Designing a minibinder against a tRNA-specific adenosine deaminase

The target is a tRNA-specific adenosine deaminase from Bacteroidota, a type of enzyme that converts adenosine to inosine in transfer RNA.

Target sequence: MTNNGFNNHEDNKQEPQQKKDEQFMRKALAEAEAAGEAGEIPIGAVIVCNDRIVSRAHNLTETLCDVTAHAEMQAITAAENFMGGKYLTDCTLYVTVEPCPMCAGAIGWAQIKRVVYGASDDKRGFHIYAPKALHPKAEVTAGVLEEECRTLMQEFFKGKR

Starting binder, 86 residues: DRERSLRTLERMIRKARRLAKKYPDSKELRKLVKEMERLLRKVAKMVRKGKGSDEEFFRLMFEIKKRFAVFQSAFLILKDEEKEKQ

Predicted starting complex, target first:
Amino acid sequence: MTNNGFNNHEDNKQEPQQKKDEQFMRKALAEAEAAGEAGEIPIGAVIVCNDRIVSRAHNLTETLCDVTAHAEMQAITAAENFMGGKYLTDCTLYVTVEPCPMCAGAIGWAQIKRVVYGASDDKRGFHIYAPKALHPKAEVTAGVLEEECRTLMQEFFKGKR
Amino acid sequence: DRERSLRTLERMIRKARRLAKKYPDSKELRKLVKEMERLLRKVAKMVRKGKGSDEEFFRLMFEIKKRFAVFQSAFLILKDEEKEKQ
């Protein structure tokens, strides 16, 4: 057997995951942009299982008149319905902004395997205020499309003068 | 206040109905809209008659909001699939 590069197995492992994360985060970012255009806080989320999107959502706190209707909460509810079960153990959540403690708790209860977020939130983010809220074995990846995610939030609140 | 909640739900479900027309072949979107409309009629009856417990009112509100989350996801998935074909 030769490993001379015809199959490039190692290269595929490294690049596909980074490219997949960016592709899925871009889908979440598109939902965040739609939320901003509709007057909602521009945070979007997608949940992926076996490389397939099983739910898409964005913030609905204004539409539902519900302060808990965060993108993550909506996405988890829809994914549970799609999967026909309450646990999302083989799923990855992509969200454009670092989850707050409430959503991190929900992510933990859903047993989501991996959380990927774009922009950090040092004021309300779970890594400072609820660092143990996720499932102990959950994987976290930060900073995917971070600048685009951060800029969308900044522009939205600048326009809300 | 139950009247304000009812008006918010009515506006929300009218929007869902309009969005569902963009994908008229989706049985899932149609079913979700009809279920939300059925639940909305129950809420409207409670508000109009001034009856029903707060517990039942909030349960109906929750059921509608849950179905709206599912509707939104299904709609957005269809919208993204349409873009992927371009």

The site on the target combines helix residues (Lys27, Glu31, Ala34, Thr63, Leu64, Gln74, Thr77, Ala78 and Asn81), a strand (Ile53 to Arg56, and His58) and loop residues (Leu60, Cys65 and Asp66). The starting binder meets it mainly through helix 3, with a contribution from helix 1.

All structures and outcomes here come from computer prediction, not laboratory measurement. Each step makes one or more substitutions in the parent, the best binder so far, and is compared with it.

Step 1. Does Lys51Ser strengthen binding to the target? Prediction: no, binding stays about the same. Position 51 lies in a binder loop, where neither lysine nor serine keeps contact with the target. The parent is unchanged.

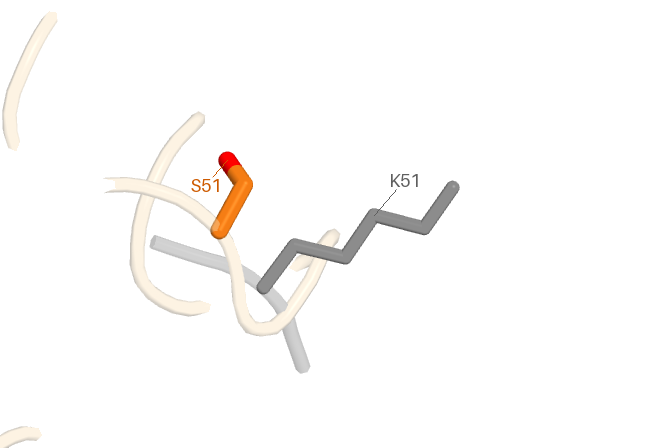
Lys51Ser, with the old side chain gray and the new one orange; target residues, blue in these close-ups, are too distant to appear here. Dashes in these pictures mark polar contacts in a single prediction; only those that persist from model to model count as bonds in the text.

Step 2. Is the Val70Ile/Leu76Phe/Glu84Asp variant the better binder? Prediction: no, it is worse. In the parent's helix 3, Val70 rests against target Asn81, Leu76 lies on target Glu31 and Arg56, and Glu84 forms a salt bridge with target Lys27. The variant cannot be placed reliably on the target. Extra bulk at 70 and 76 or a shorter reach at 84 could be responsible, and the parent stays.

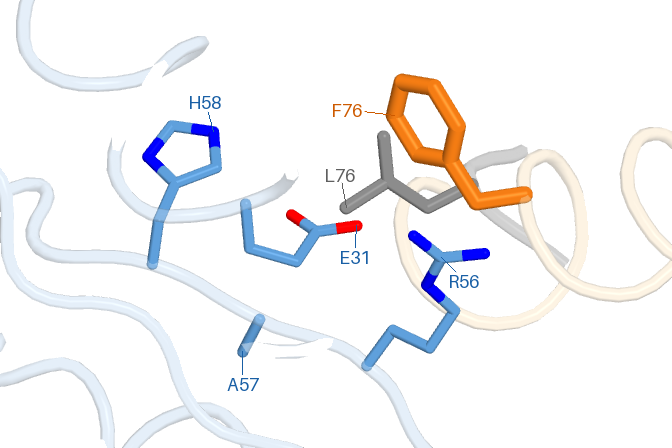
Leu76Phe beside target Glu31, Arg56 and His58.

Step 3. Would Lys65Gln/Gln72Asp strengthen the binder's grip? Prediction: no, it weakens the grip. On helix 3, Lys65 pairs with target Asp66 and touches Leu64, while Gln72 hydrogen-bonds to target His58 and touches Leu60. Glutamine cannot form the salt bridge, and aspartate is shorter than the glutamine it replaces. Either change may matter, but the variant's position is too uncertain to tell. Both are discarded.

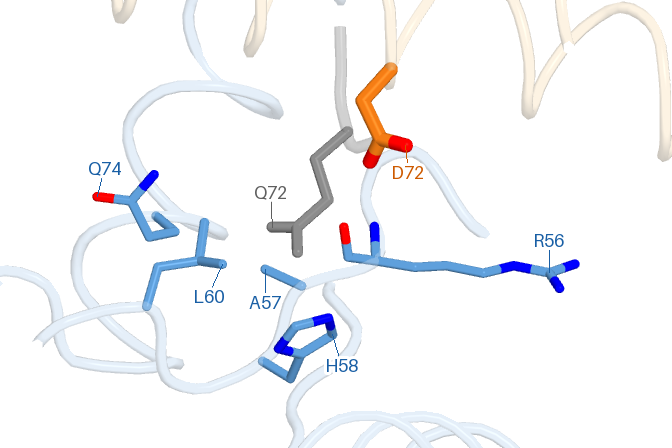
Gln72Asp near target His58, Leu60 and Gln74.

Step 4. Does Lys65Arg/Ala69Gly/Gln72Leu strengthen binding? Prediction: no, binding gets weaker. No dependable model of the complex emerges. Arginine keeps the charge facing target Asp66, but leucine cannot hydrogen-bond to target His58. Glycine removes the methyl group that Ala69 sets against target Gln74 and Thr77, and it tends to loosen helices. These effects cannot be separated, and the parent remains.

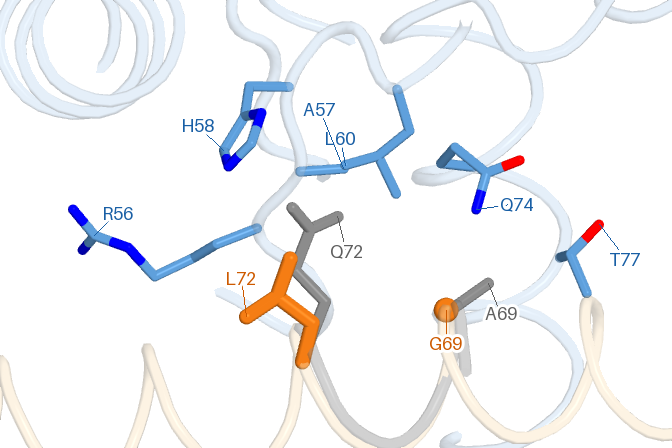
Gln72Leu and Ala69Gly with target His58, Leu60, Gln74 and Thr77.

Step 5. Is the Asp80Glu variant the better binder? Prediction: no, it is comparable. Asp80, on helix 3, forms salt bridges with target Lys27 and Arg56. Glutamate keeps both, though it no longer packs against Lys27. This suggests that the charge matters more than the exact length. The parent keeps Asp80.

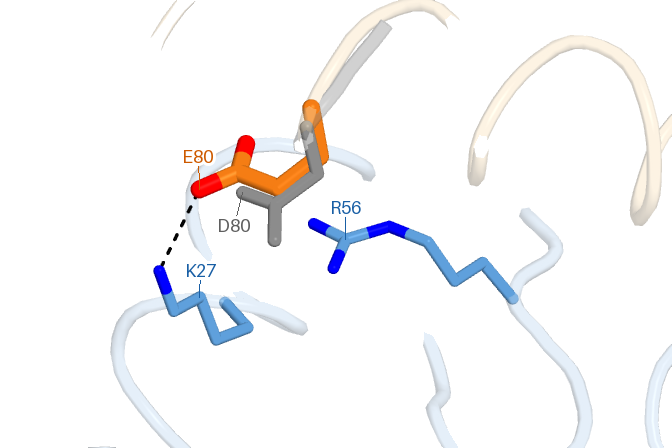
Asp80Glu with target Lys27 and Arg56.

Step 6. Would Ala69Gly/Ile77Pro/Glu84Arg strengthen the grip? Prediction: no, it weakens the grip. The variant's placement is unreliable, so any cause is an inference. Glycine again removes Ala69's methyl group, proline may disrupt helix 3 where Ile77 meets target Arg56, and arginine puts a positive charge where Glu84 pairs with target Lys27. None is kept.

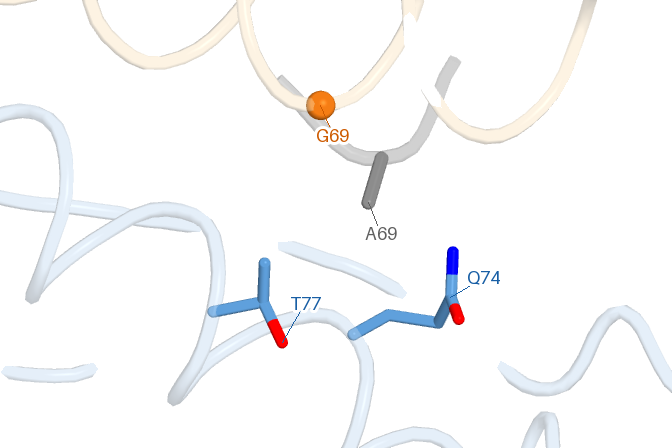
Ala69Gly next to target Gln74 and Thr77.

Step 7. Does Lys65Glu/Ile77Gln/Asp80Tyr strengthen binding? Prediction: no, binding gets weaker. The charge facing target Asp66 is reversed, the side chain at 77 becomes polar, and the acid that pairs with target Lys27 and Arg56 disappears. Lost charge pairing is a plausible cause, although no trustworthy binding position is available to check. The parent stands.

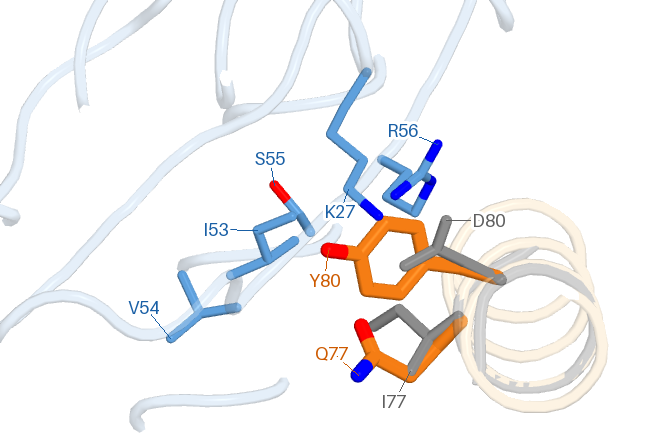
Asp80Tyr and Ile77Gln, overlaid on the parent's pose, near target Lys27, Ile53 and Arg56.

Step 8. Is the Leu76Ser variant the better binder? Prediction: yes, it is better. Leucine presses a nonpolar side chain against charged target residues, Glu31 and Arg56. Serine still touches Arg56 and adds a hydrogen bond to Glu31, so a small, neutral hydroxyl group appears to suit this spot. The gain comes even though binder Gln72 loses contact with target Leu60. This variant becomes the parent.

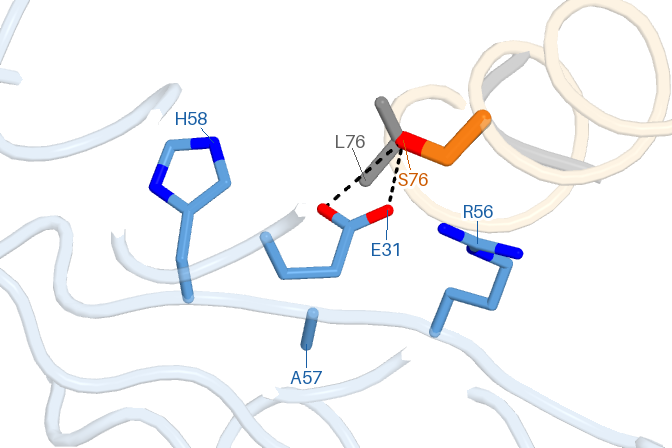
Leu76Ser beside target Glu31 and Arg56.

Step 9. Would Arg11Lys/Ile77Phe strengthen the grip? Prediction: yes, it strengthens binding. Ile77 reaches only target Arg56, whereas the broad phenylalanine ring lies along the target strand across Ile53, Val54, Ser55 and Arg56. Binder Ser73 meanwhile stops touching Ser55. Position 11, on helix 1, has no lasting target contact with either residue, so the ring is the likelier source of the gain, though it is not tested alone. Both substitutions enter the parent.

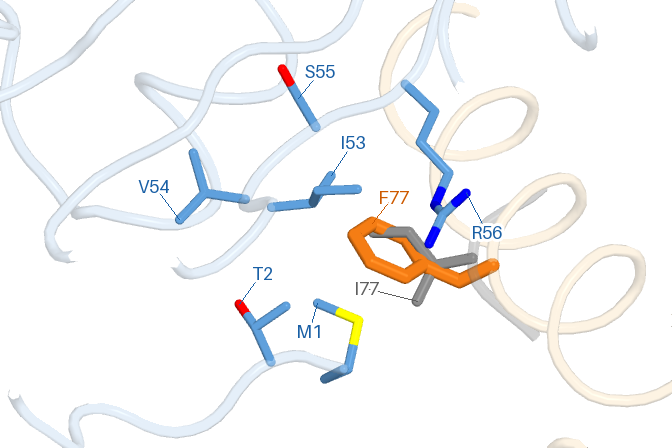
Ile77Phe with target Ile53, Val54, Ser55 and Arg56.

Step 10. Does Arg38Gly strengthen binding? Prediction: no, binding stays about the same. This helix 2 position does not engage the target before or after, which probably explains why losing a long, charged side chain matters so little. Arg38 stays.

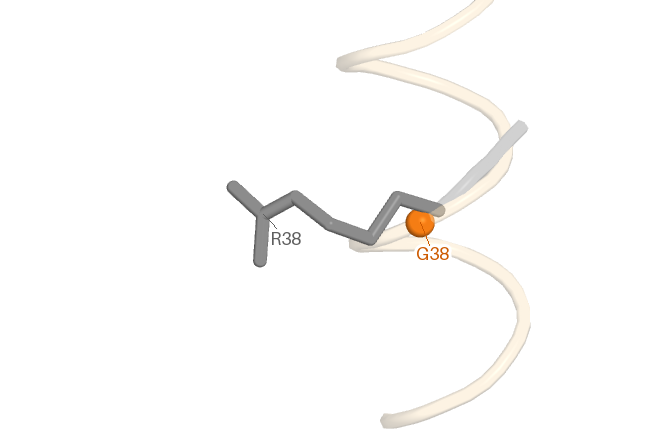
Arg38Gly, with no target residue close enough to draw.

Step 11. Is the Glu28Ser/Ser73Asp/Phe77Ala variant the better binder? Prediction: no, it is far worse. Alanine only grazes target Arg56, giving up the ring's coverage of the strand. Asp73 keeps serine's hydrogen bond to the backbone of Arg56 and adds contact with target Ser55 and Ala78, but its charge may be costly in such close quarters. Position 28, on helix 2, stays clear of the target. The lost ring is a likely contributor, and the parent is retained.

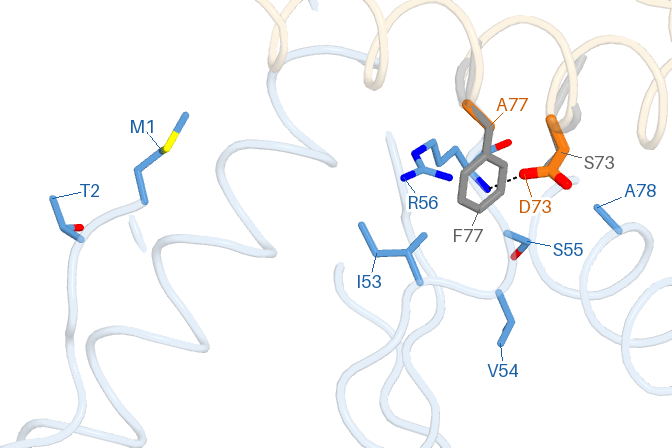
Ser73Asp and Phe77Ala near target Ile53 to Arg56 and Ala78.

Step 12. Would Met61Val strengthen the grip? Prediction: no, binding stays roughly where it was. Although position 61 belongs to helix 3, the main binding helix, neither side chain makes sustained contact with the target. Met61 remains.

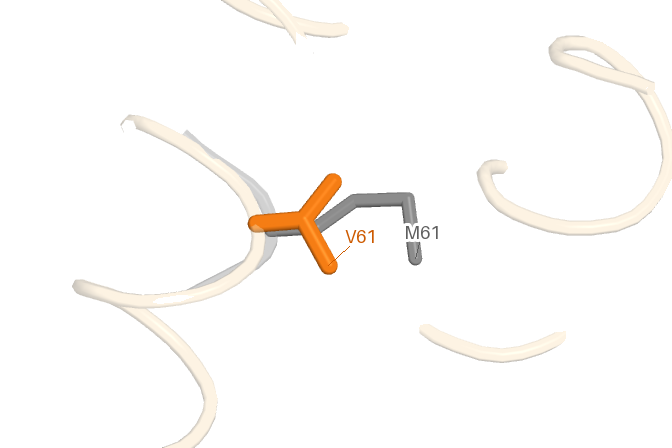
Met61Val, with no target residue near enough to appear.

Step 13. Does Ser76Glu/Phe77Ile strengthen binding? Prediction: no, binding gets much weaker. Glu76 touches target Glu31 and Arg56, but replaces the hydrogen bond to Glu31 with a close meeting of negative charges. Ile77 again reaches only Arg56. Elsewhere, binder Ser73 regains contact with target Ser55, while binder Phe68 and Gln72 lose packing against target Thr63 and His58, respectively. Repulsion and reduced strand coverage may both contribute, and neither substitution is kept.

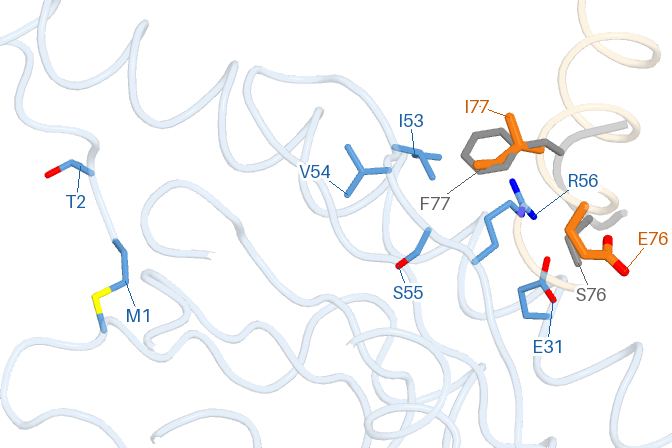
Phe77Ile and Ser76Glu with target Glu31 and Ile53 to Arg56.

Step 14. Is the Met12Val/Lys15Leu/Phe62His variant the better binder? Prediction: yes, it is far better. On helix 1, Met12 touches target Leu64, and the compact, branched valine touches both Thr63 and Leu64. Leu15 only brushes Thr63, as lysine does, and position 62 on helix 3 has no persistent target contact either way. Binder Phe68 and Gln72 also lose their packing against target Thr63 and His58. A closer fit of helix 1 may help, but these modest changes do not explain so large a gain or single out one substitution. All three enter the parent.

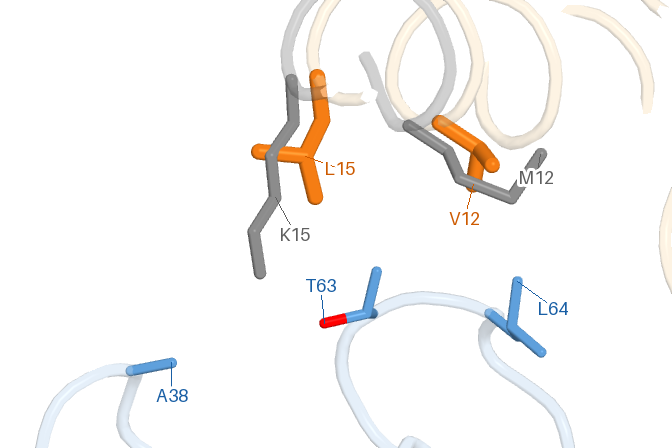
Met12Val and Lys15Leu near target Ala38, Thr63 and Leu64.

Step 15. Would Lys45Arg/Glu55Ala strengthen the grip? Prediction: no, binding stays roughly where it was. Binder positions 45, on helix 2, and 55, on helix 3, remain outside the interface with either set of side chains. The parent is unchanged.

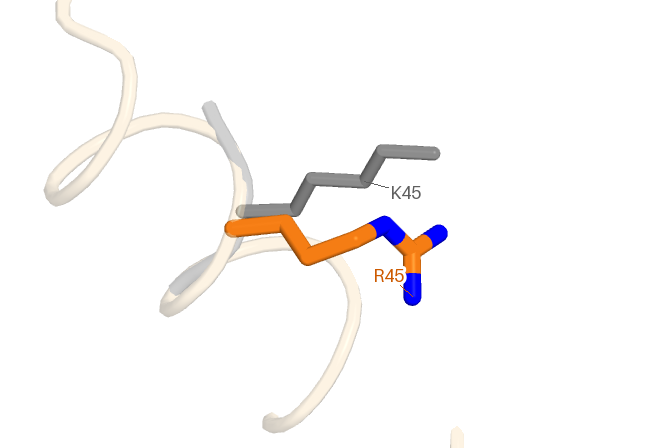
Lys45Arg, with no target residue in drawing range.

Step 16. Does Lys65Glu/Ala69Gly/Asp80Pro strengthen binding? Prediction: no, binding gets much weaker. The variant has no well-defined position on the target. The substitutions remove the charges that pair with target Asp66, Lys27 and Arg56, along with the methyl group against target Gln74 and Thr77. Glycine and proline may also destabilize helix 3. Their individual costs are unknown, and all are discarded.

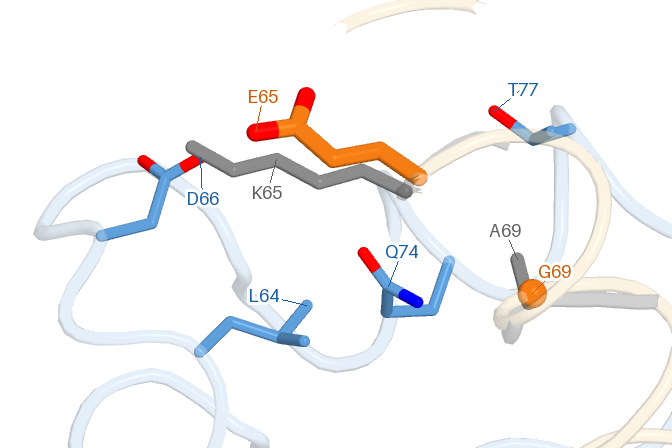
Ala69Gly and Lys65Glu, overlaid on the parent's pose, with target Leu64, Asp66, Gln74 and Thr77.

Step 17. Is the Lys21Arg/Lys34Arg/Lys49Glu variant the better binder? Prediction: no, it is comparable. Position 21 on helix 1 and positions 34 and 49 on helix 2 have no stable target contacts, which may be why even the charge reversal at 49 is tolerated. The parent stays.

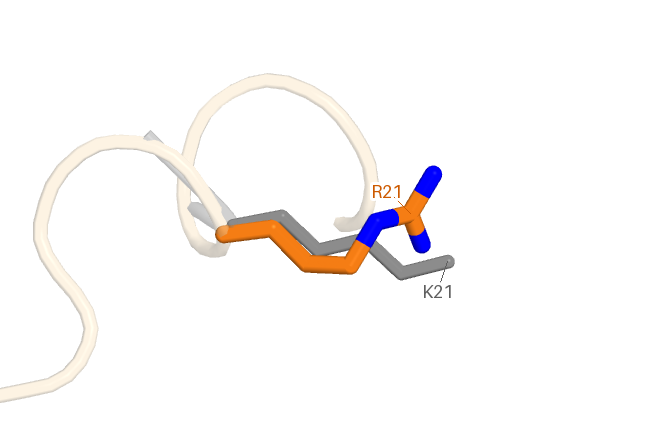
Lys21Arg, with no target residue close enough to show.

Step 18. Would Phe68Ser/Ser73Glu/Ser76Asp strengthen the grip? Prediction: no, it greatly weakens the grip. Serine cannot replace Phe68's hydrophobic packing on target Leu60 and Leu64. Glutamate brings bulk and charge to where Ser73 bonds with the backbone of target Arg56, and aspartate sets an acid where Ser76 bonds with target Glu31. Any of these could contribute, since the variant's placement is too uncertain to interpret. None is carried forward.

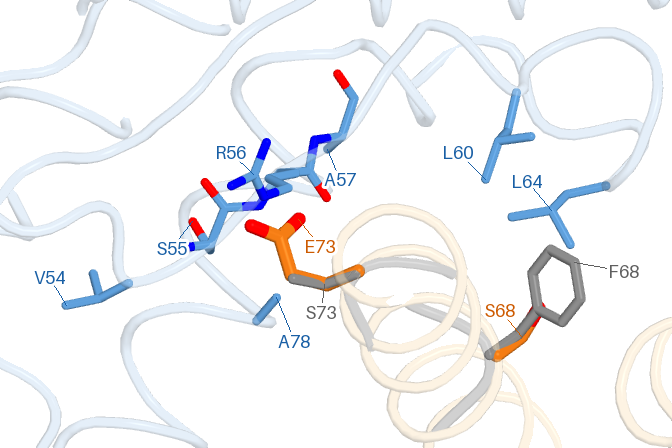
Ser73Glu and Phe68Ser, overlaid on the parent's pose, near target Ser55, Arg56, Leu60, Leu64 and Ala78.

The best design overall comes from step 14 and carries Arg11Lys/Met12Val/Lys15Leu/Phe62His/Leu76Ser/Ile77Phe. It is predicted to bind far better than the starting design, with a confidently modelled interface.

Final binder: DRERSLRTLEKVIRLARRLAKKYPDSKELRKLVKEMERLLRKVAKMVRKGKGSDEEFFRLMHEIKKRFAVFQSAFSFLKDEEKEKQ

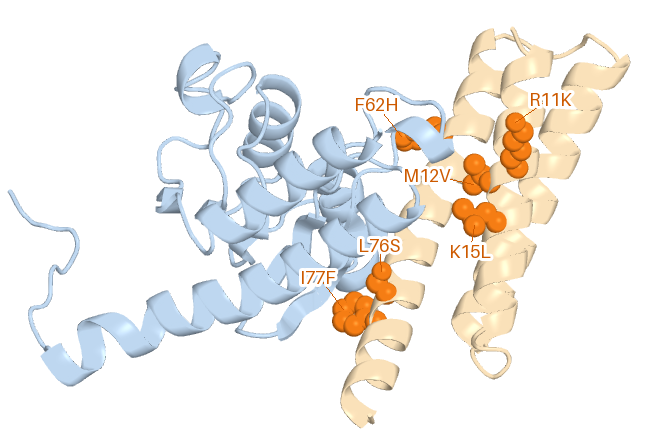
The final complex, with the target pale blue, the binder pale orange and side chains that differ from the start shown as orange spheres.

For this target, the predictions favor an unbroken helix 3 with matching charges at each end of its contact surface. Binder Lys65 pairs with target Asp66, while acids at binder 80 and 84 pair with target Lys27, the one at 80 also reaching Arg56. Aspartate and glutamate serve about equally at 80. Between these ends, the predictions favor a small hydrogen-bond donor at 76 facing target Glu31, serine at 73 against the backbone of target Arg56, and an aromatic ring at 77 covering the strand. Of the substitutions kept, only Leu76Ser is tested alone.

The favored design also covers target Leu60, Thr63 and Leu64 using binder Phe68, Val12 and Thr8. Binder Ala69 fits against target Gln74 and Thr77, binder Lys66 against Thr77, and binder Val70 against Asn81.

The predictions argue against acids at binder 65, 73 or 76, loss of the acid at 80, smaller side chains at 68 or 77, and glycine or proline on the binding face of helix 3. These warnings come from combined substitutions, so each is provisional. Steps that change only positions away from the target leave predicted binding about the same.